The target is a ClpX-type ZB domain-containing protein from Massilia sp. CF038.

Target sequence: MNRNNPPLVIDAARVIAYAFVDDIPYRQWGSLYVAGERVEQVPCLAICSNLGADMGALLCHCDADWHVLGVMLGASVEAGKARAEDNYPGVASRWVDRETSVEAALDYYDAQPERTRCSFCGKRRFEFMGSYVEGDTALICGECISAFHRELNKES

Starting minibinder sequence: RIIFRPYPGISFRKPADLANFLLNFFGDDTDPEIQMSFLERALEIAEEEGLEEMIEDIRKKMERVAAR

Backbone model:
């Protein structure tokens, strides 16, 4: 199994610490599901801070390429690490801390090749409320959809 | 494709992945009423999608949360 280090940001969450658990049997009976199917174990864990929220820590269960498969909220980094130890006994000795600033994380996020912003208003995915629509070449936020719907249905 | 957003910066393309998020996001250190509300929504989605294993896991977790 190849172990590669995580990017600075996973989804919209800044990586605070990470650990590999591909060689640790999962101890809790799993309730993690991907596309509706139960997953017994993941190879990678990250403790992250969400760029769109200013609270707590996220325990992210990830595949080998650092795609997020499950997210668990913790009150603190320590709480997230404690929950990770419950799931993967022995992981406590494996955390690699990362001192990435919020500014560096935002620069990384803005530089990603996938669409991170509404194609119409320019807001980042974590800067607008509600769901959004994504096509092959564009993303439109719900705020823009509502505004355009009103304009197209305006009585003249 | 409509992308579901249950939490700032966290989004899902498929209802099954949203249900998985709602099932796992809050832990037992969370207010049981808040945790239950997410589980109730997860159950609705899992039932709509016919996800039998997930339904059983959600219901077992709801029983544990209700007992707190």
């Amino acid at each position: 199994m190849n172990r590669n280090n995580p990017p600075l940001v996973i989804d919209a969450a800044r990586v605070i610490a990470y650990a590999f658990v591909d060689d640790i049997p999962y101890r809790q009976w799993g309730s993690l599901y991907v596309a509706g199917e139960r997953v017994e174990q993941v190879p990678c864990l990250a403790i992250c801070s969400n760029l769109g929220a200013d609270m707590g820590a996220l325990l992210c269960h990830c595949d080998a390429d650092w795609h997020v498969l499950g997210v668990m909220l913790g009150a603190s980094v320590e709480a997230g690490k404690a929950r990770a130890e419950d799931n993967y006994p022995g992981v406590a000795s494996r955390w690699v801390d990362r001192e990435t600033s919020v500014e560096a994380a935002l620069d990384y996020y803005d530089a990603q090749p996938e669409r991170t912003r509404c194609s119409f208003c320019g807001k980042r995915r974590f800067e607008f409320m509600g769901s959004y629509v994504e096509g092959d070449t564009a993303l439109i936020c719900g705020e823009c959809i509502s505004a355009f719907h009103r304009e197209l249905n305006k009585e003249s | 494709r409509i992308i579901f957003r249950p939490y700032p910066g966290i989004s899902f393309r498929k209802p099954a992945d949203l249900a998985n998020f709602l099932l796992n996001f809050f832990g037992d250190d969370t207010d049981p009423e808040i945790q239950m509300s997410f589980l109730e929504r997860a159950l609705e989605i899992a039932e709509e999608e016919g996800l039998e294993e997930m339904i059983e896991d959600i219901r077992k977790k709801m029983e544990r949360v209700a007992a707190r």

All structures and outcomes here are computed predictions, and none has been tested in the laboratory.

## Position 24

What does proline in place of the binder's Asn24 do?

It brings a large predicted loss, with no reliable pose. Asn24, in the first helix, hydrogen-bonds to both the backbone and side chain of the target's Ser31 and rests against Met72. Proline cannot make those side-chain bonds and probably distorts the helix as well.

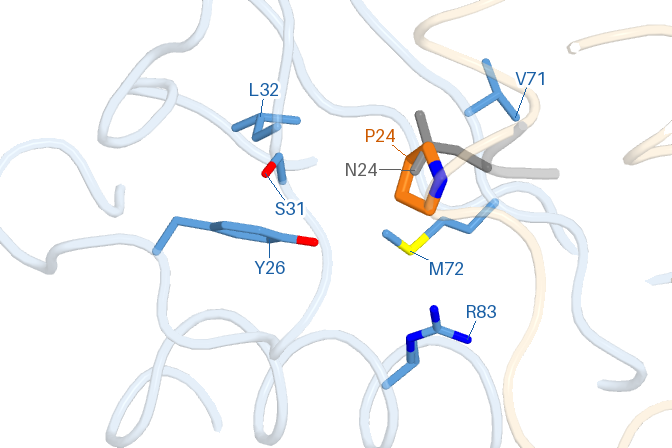
Proline in place of Asn24 near the target's Ser31 and Met72, with the old side chain gray, the new one orange and target residues blue. The close-ups each come from a single predicted structure, whose polar contacts are dashed; the text goes by what most predictions agree on, which may be fewer bonds.

## Position 29

How does glutamate in place of the binder's Asp29 fare?

It comes out far behind in the prediction. Asp29, in a loop, only grazes the target's Ala75, and glutamate finds no lasting partner. The pose shifts, and the binder's Asn24 and Phe25 lose hydrogen bonds to the target backbone at Ser31 and Leu73. The contacts do not show why so modest a mutation moves the binder.

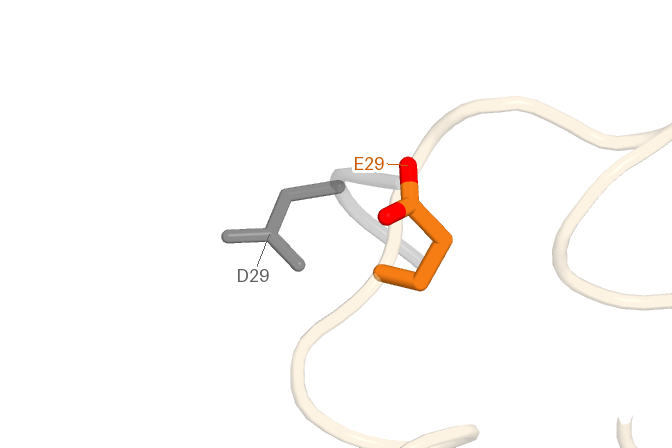
Glutamate in place of Asp29, with the old binder laid onto the new pose and no target residue near enough to draw.

## Positions 3, 26 and 35

What if the binder takes valine in place of Ile3, tyrosine in place of Phe26 and histidine in place of Gln35?

The result is a predicted gain, and all three mutations enter the running best. Valine, well suited to a strand, keeps the hydrogen bonds to the target's Ser131 and Tyr132 and extends its packing from Tyr132 to Glu134. Tyrosine lies against the target's Leu73 as phenylalanine did, while position 35 has no stable target contact either way. No single mutation can be credited.

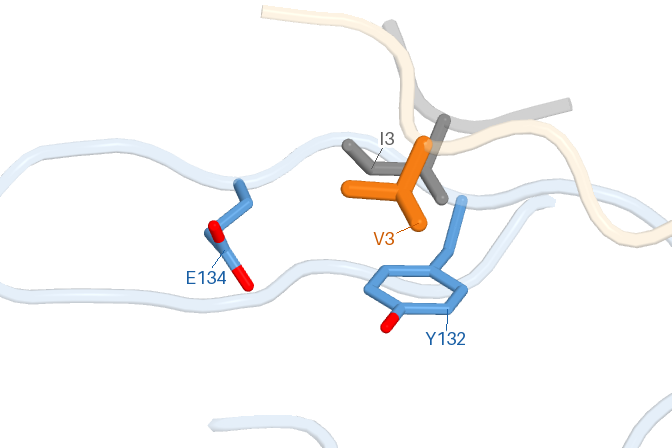
Valine in place of Ile3, beside the target's Tyr132 and Glu134.

## Position 54

Does phenylalanine in place of the binder's Met54 make a difference?

The prediction stays about level, so methionine remains. Both side chains lean from the third helix onto the target's Tyr33, though the binder's neighboring Glu53 stops packing there. Either hydrophobic group seems adequate against this ring.

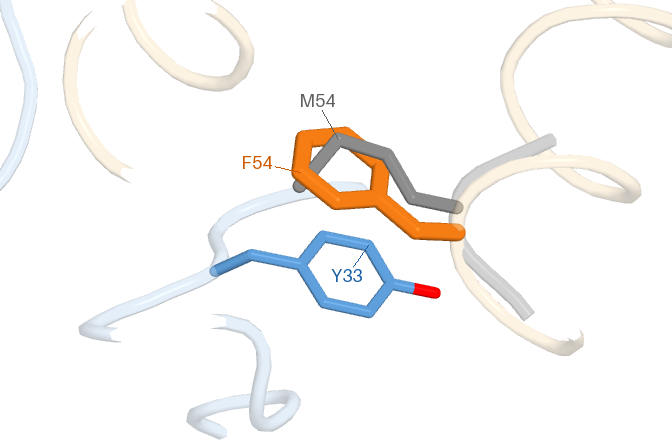
Phenylalanine in place of Met54, beside the target's Tyr33.

## Position 21

What comes of tyrosine in place of the binder's Phe21?

This variant roughly ties the running best in the prediction and is not kept. Either ring, projecting from the first helix, covers the target's Val71. The added hydroxyl appears to be tolerated but finds no hydrogen-bond partner on the target.

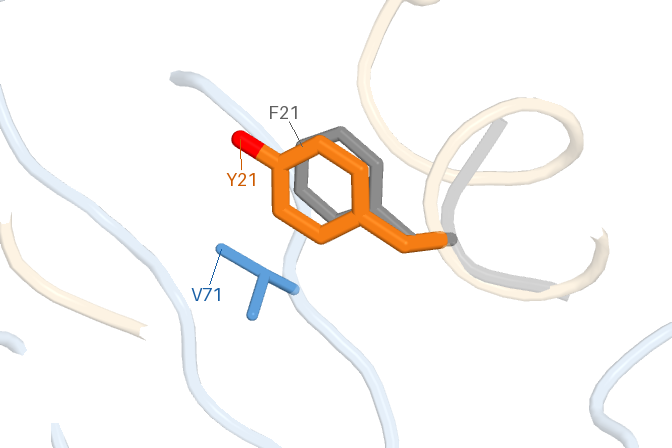
Tyrosine in place of Phe21, beside the target's Val71.

## Position 25

How does the binder do with methionine in place of Phe25?

The predicted loss is large. Phe25, in the first helix, spreads across the target's hydrophobic Leu58, Val71, Met72 and Leu73. Methionine retains only the packing and backbone hydrogen bond with Leu73. Its slender, flexible chain may be a poor shape for this patch.

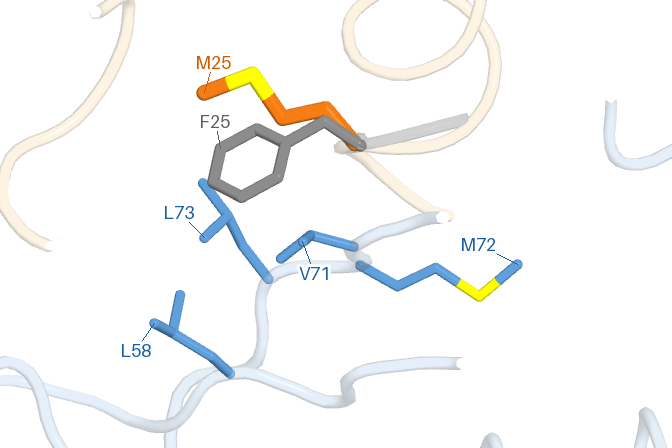
Methionine in place of Phe25, among the target's Leu58, Val71, Met72 and Leu73.

## Position 4

What happens with valine in place of the binder's Phe4?

Little changes in the prediction, and Phe4 stays. Both residues merely brush the target's Ser131. Side chains alternate faces along a strand, so with the binder's Val3 facing the target, position 4 probably points mostly away.

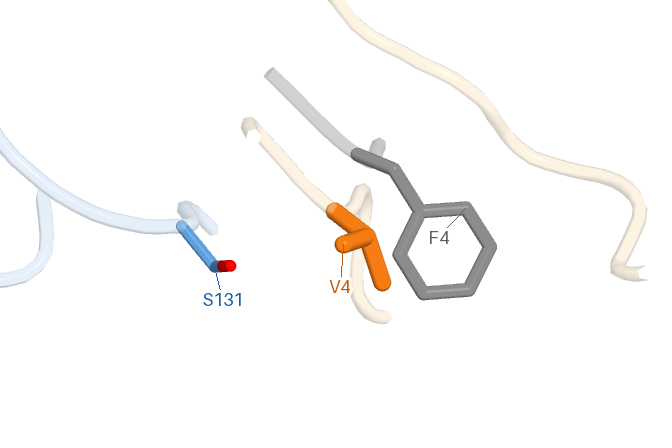
Valine in place of Phe4, near the target's Ser131.

## Positions 2, 4 and 51

What about alanine in place of Ile2, leucine in place of Phe4 and alanine in place of Leu51 in the binder?

Together they come out behind in the prediction. The two strand positions hardly meet the target before or after. Leu51, in a loop, rests on the target's Gly36, a contact that alanine loses. That gap could matter, as could weaker packing within the binder, but the effects cannot be separated.

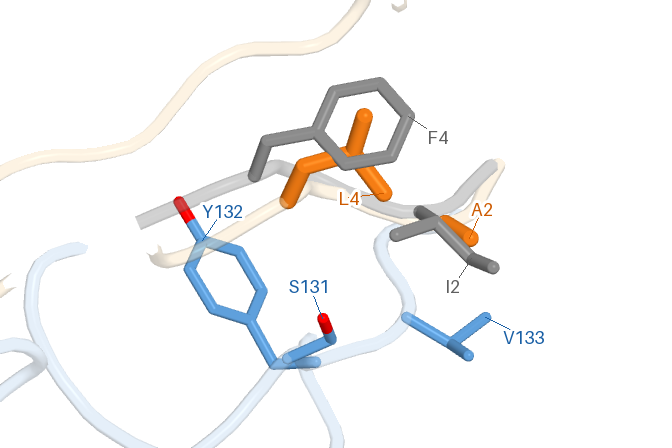
Alanine in place of Ile2 and leucine in place of Phe4, near the target's Ser131, Tyr132 and Val133.

## Position 21 again

What is the effect of leucine in place of the binder's Phe21?

It gives a predicted loss. Leucine still reaches the target's Val71, but farther off the binder's Arg5 and Pro8 lose hydrogen bonds to the target's Ser131 and Asn50. Since tyrosine is tolerated here, an aromatic ring may seat the binder better than a smaller aliphatic group.

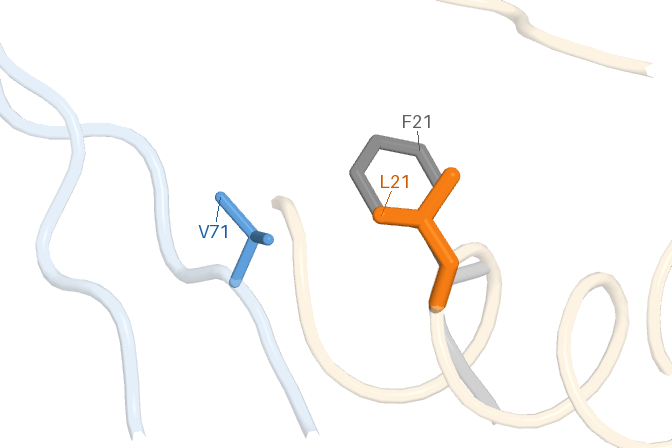
Leucine in place of Phe21, beside the target's Val71.

## Positions 9, 17 and 23

How does a binder with phenylalanine in place of Gly9, asparagine in place of Asp17 and alanine in place of Leu23 compare?

It falls behind in the prediction. Phenylalanine adds packing on the target's Ala12, Asn50, Leu58 and Val71, but the loop loses its hydrogen bonding to Asn50. Asparagine preserves the bond to the backbone of the target's Ala35, while alanine gives up leucine's hold on Ser31 and Tyr33. The new packing may not repay these losses, or the loop may need glycine's flexibility.

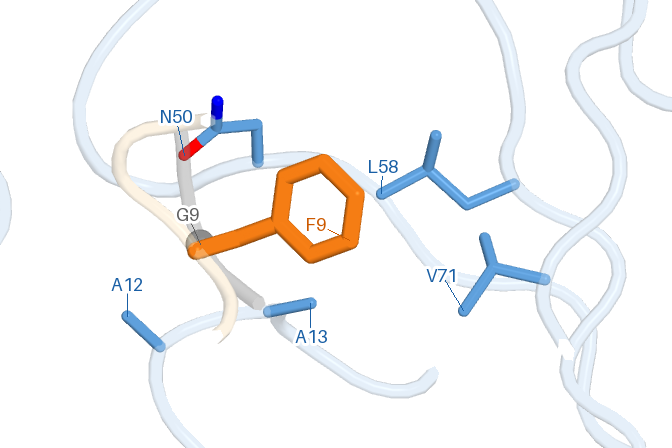
Phenylalanine in place of Gly9, among the target's Ala12, Asn50, Leu58 and Val71.

## Positions 13, 21 and 54

What follows from lysine in place of Arg13, tyrosine in place of Phe21 and phenylalanine in place of Met54 in the binder?

A predicted loss follows, although the salt bridge to the target's Glu134 and the packing on Val71 and Tyr33 all survive. The two aromatic mutations are each neutral alone, which casts suspicion on lysine, but the combination could equally be responsible. The contacts leave this unresolved.

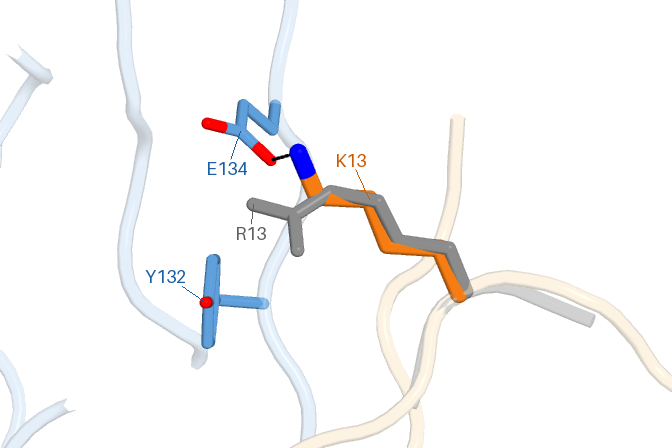
Lysine in place of Arg13, near the target's Tyr132 and Glu134.

## Positions 1, 10 and 25

Where do glutamate in place of Arg1, asparagine in place of Ile10 and isoleucine in place of Phe25 leave the binder?

They leave it behind the running best in the prediction. Position 1 keeps its backbone bond to the target's Glu134, though it now brings a like charge. Ile10, in the second strand, packs against the target's Leu58, Val68 and Val71, whereas polar asparagine only skims the surface. Isoleucine at 25 also misses Leu58. Thinner cover of this hydrophobic patch is a plausible cause.

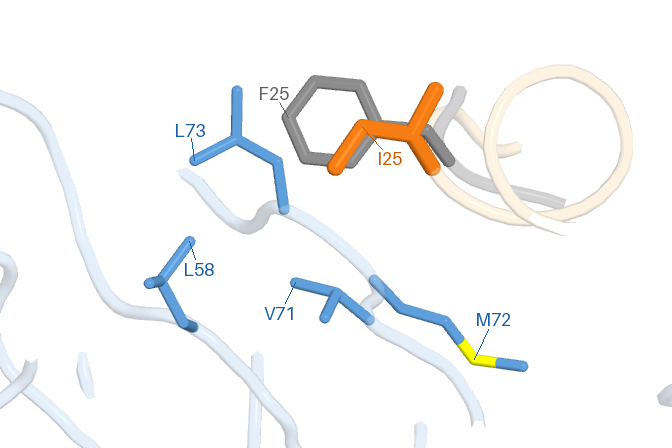
Isoleucine in place of Phe25, among the target's Leu58, Val71, Met72 and Leu73.

## Position 5

What does glutamine in place of the binder's Arg5 bring?

This variant comes out ahead in the prediction and becomes the running best. From its loop, arginine hydrogen-bonds to the target backbone at Arg125, Phe128 and Gly130. Glutamine keeps the bonds to Arg125 and Phe128 and packs on Tyr132 instead of Phe128 and Gly130; the bond to Ser131 goes. Nearby, the binder's Pro8 settles against the target's Gly52 and Phe126. A shorter, neutral donor may let the loop fit more comfortably.

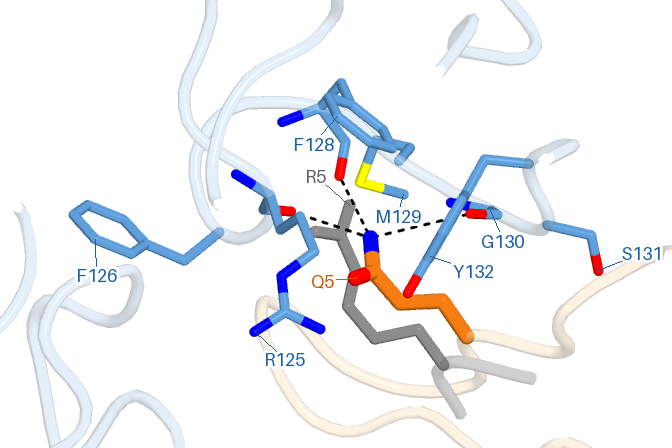
Glutamine in place of Arg5, near the target's Arg125, Phe128, Gly130 and Tyr132.

## Position 26

How does lysine in place of the binder's Tyr26 turn out?

The prediction shows a loss. Tyrosine, just past the first helix, lies against the target's Leu73, which lysine scarcely reaches. The binder's Asn24 also loses its bond to the side chain of the target's Ser31. A ring likely suits this nonpolar spot better than a flexible, charged chain.

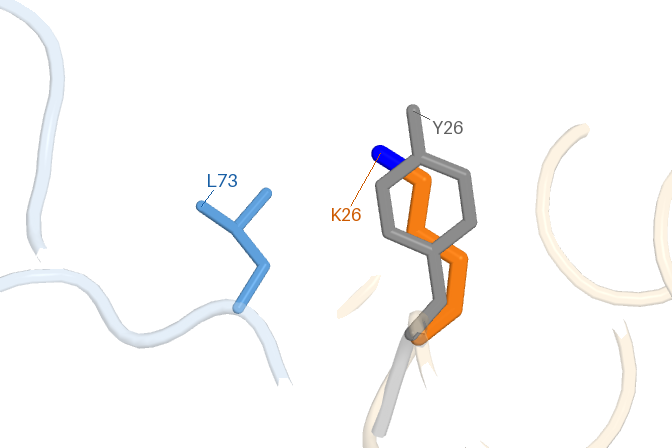
Lysine in place of Tyr26, near the target's Leu73.

## Positions 5, 11 and 25

What if the binder carries asparagine in place of Gln5, tryptophan in place of Ser11 and methionine in place of Phe25?

It drops far behind in the prediction. The shorter asparagine bonds to the target backbone at Gly130 instead of Arg125 and Phe128. Tryptophan trades serine's hydrogen bond to the target's Tyr132 for broad packing that includes Ala12, Arg125 and Phe126. Methionine again packs only on the target's Leu73. Given its earlier large loss alone, it may explain much of this one, leaving the other mutations hard to judge.

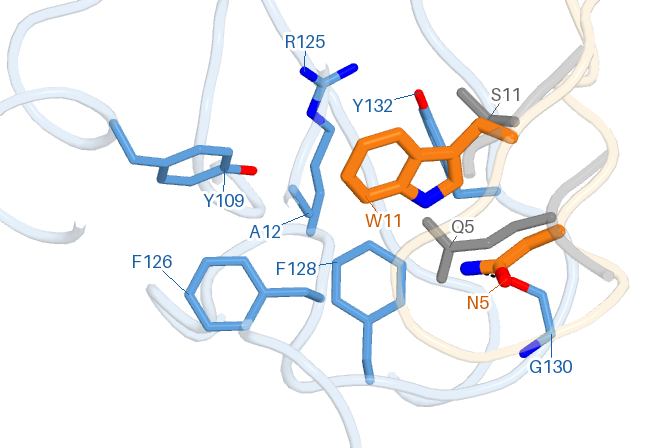
Asparagine in place of Gln5 and tryptophan in place of Ser11, near the target's Arg125, Phe126, Gly130 and Tyr132.

## Positions 5, 20 and 57

What results from glutamate in place of Gln5, aspartate in place of Asn20 and alanine in place of Asp57 in the binder?

A large predicted loss results. Unlike amides, carboxylates cannot normally donate hydrogen bonds to backbone carbonyls. Accordingly, position 5 loses its bonds to the target's Arg125 and Phe128, and position 20 exchanges those to Tyr33 and Leu69 for bonds to Ala35 and Gly36. Alanine forfeits a hydrogen bond to the target's Tyr33 and a salt bridge to Arg38. Any of these could contribute.

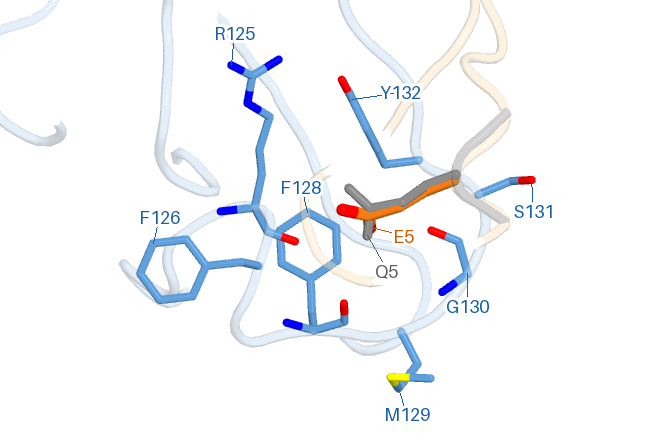
Glutamate in place of Gln5, near the target's Arg125, Phe128 and Tyr132.

## Positions 5, 17 and 25

How do threonine in place of Gln5, valine in place of Asp17 and leucine in place of Phe25 affect the binder?

They put it far behind in the prediction, without a pose dependable enough to read contacts from. Threonine may be too short for glutamine's bonds, valine cannot make aspartate's bond to the target's Ala35, and leucine offers less surface than phenylalanine. This variant cannot tell those possibilities apart.

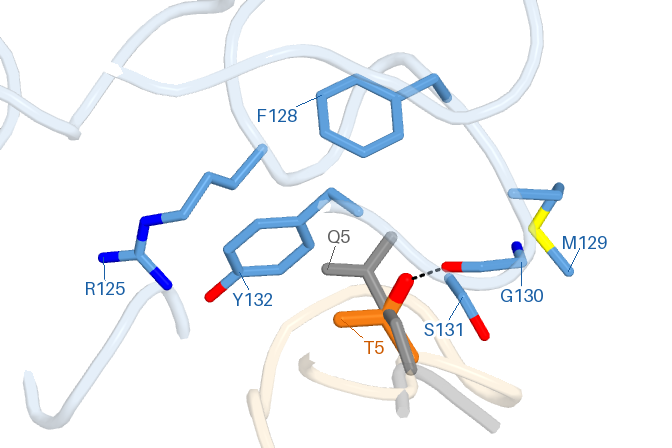
Threonine in place of Gln5, near the target's Arg125, Phe128 and Tyr132.

## Positions 8, 25 and 57

What becomes of the binder with histidine in place of Pro8, isoleucine in place of Phe25 and alanine in place of Asp57?

It takes a predicted loss. Histidine keeps the loop's contacts with the target's Asn50 and Gly52 but swaps Phe126 for Ala53 and Met129. Isoleucine again misses the target's Leu58, and alanine again drops the polar links to Tyr33 and Arg38. Both recur in losing variants, but neither is tested alone.

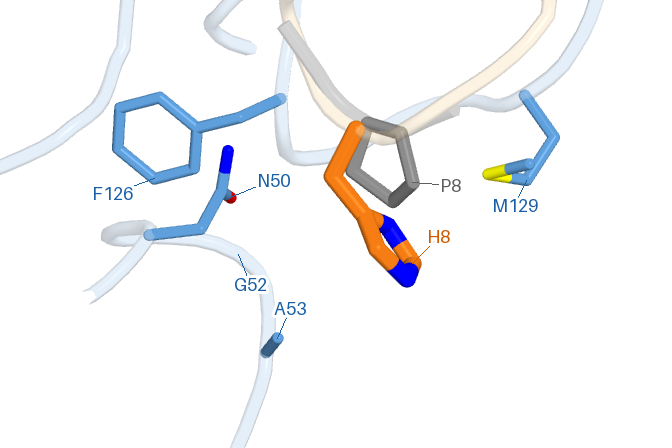
Histidine in place of Pro8, among the target's Asn50, Gly52, Ala53, Phe126 and Met129.

## Position 25 again

What does leucine in place of the binder's Phe25 do by itself?

It finishes about even in the prediction, and phenylalanine stays. Leucine packs only on the target's Leu73, keeps the backbone bond there and adds another to Val71, while the binder's Tyr7 reaches the target's Leu58. Methionine sheds similar packing and does far worse, so lost packing alone cannot explain this position; leucine's shape or added bond may compensate. The earlier failure to find a pose therefore probably involves Thr5 or Val17.

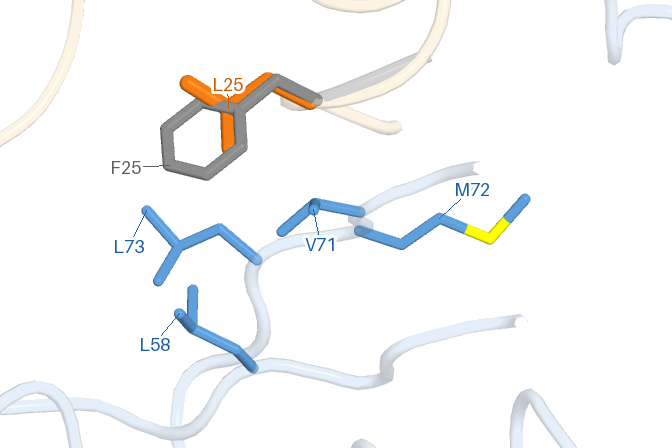
Leucine in place of Phe25, among the target's Leu58, Val71, Met72 and Leu73.

## The overall best

The best design carries Val3, Gln5, Tyr26 and His35. It comes out far ahead of the start in the prediction, with a confidently modelled interface.

Final sequence: RIVFQPYPGISFRKPADLANFLLNFYGDDTDPEIHMSFLERALEIAEEEGLEEMIEDIRKKMERVAAR

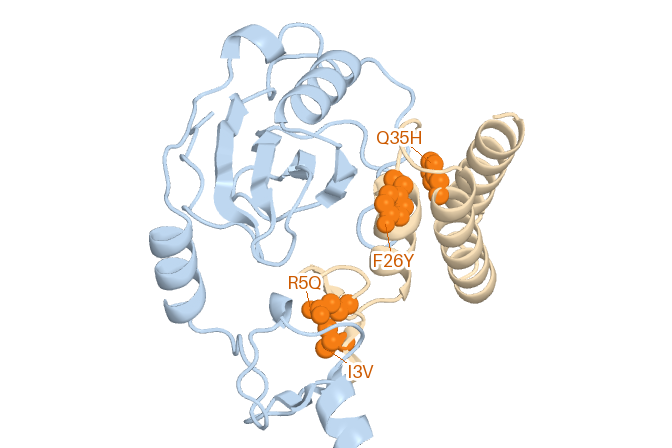
The final complex, with the target pale blue, the binder pale orange and side chains that differ from the start as orange spheres.

What does this target want from a binder?

The predictions favor backbone pairing of binder positions 1 and 3 with the target's Glu134 and Tyr132, supported by Ser11 and Arg13. At binder position 5 they prefer glutamine to arginine for bonding to the target backbone at Arg125 and Phe128.

Over the target's Leu58, Val71 and Leu73, they favor aromatic rings at binder positions 21 and 26, and phenylalanine or leucine at 25. Around the target's Ser31, Tyr33 and Ala35, the best design keeps Asp17, Asn20 and Asn24 for hydrogen bonds and Leu23 and Met54 for packing, with Asp57 also bridging to the target's Arg38.

The predictions disfavor proline at 24, methionine at 25, glutamate at 29 and, less sharply, leucine at 21 and lysine at 26. Acids at 5 and 20 and alanine at 23, 51 and 57 are suspect only from combined mutations.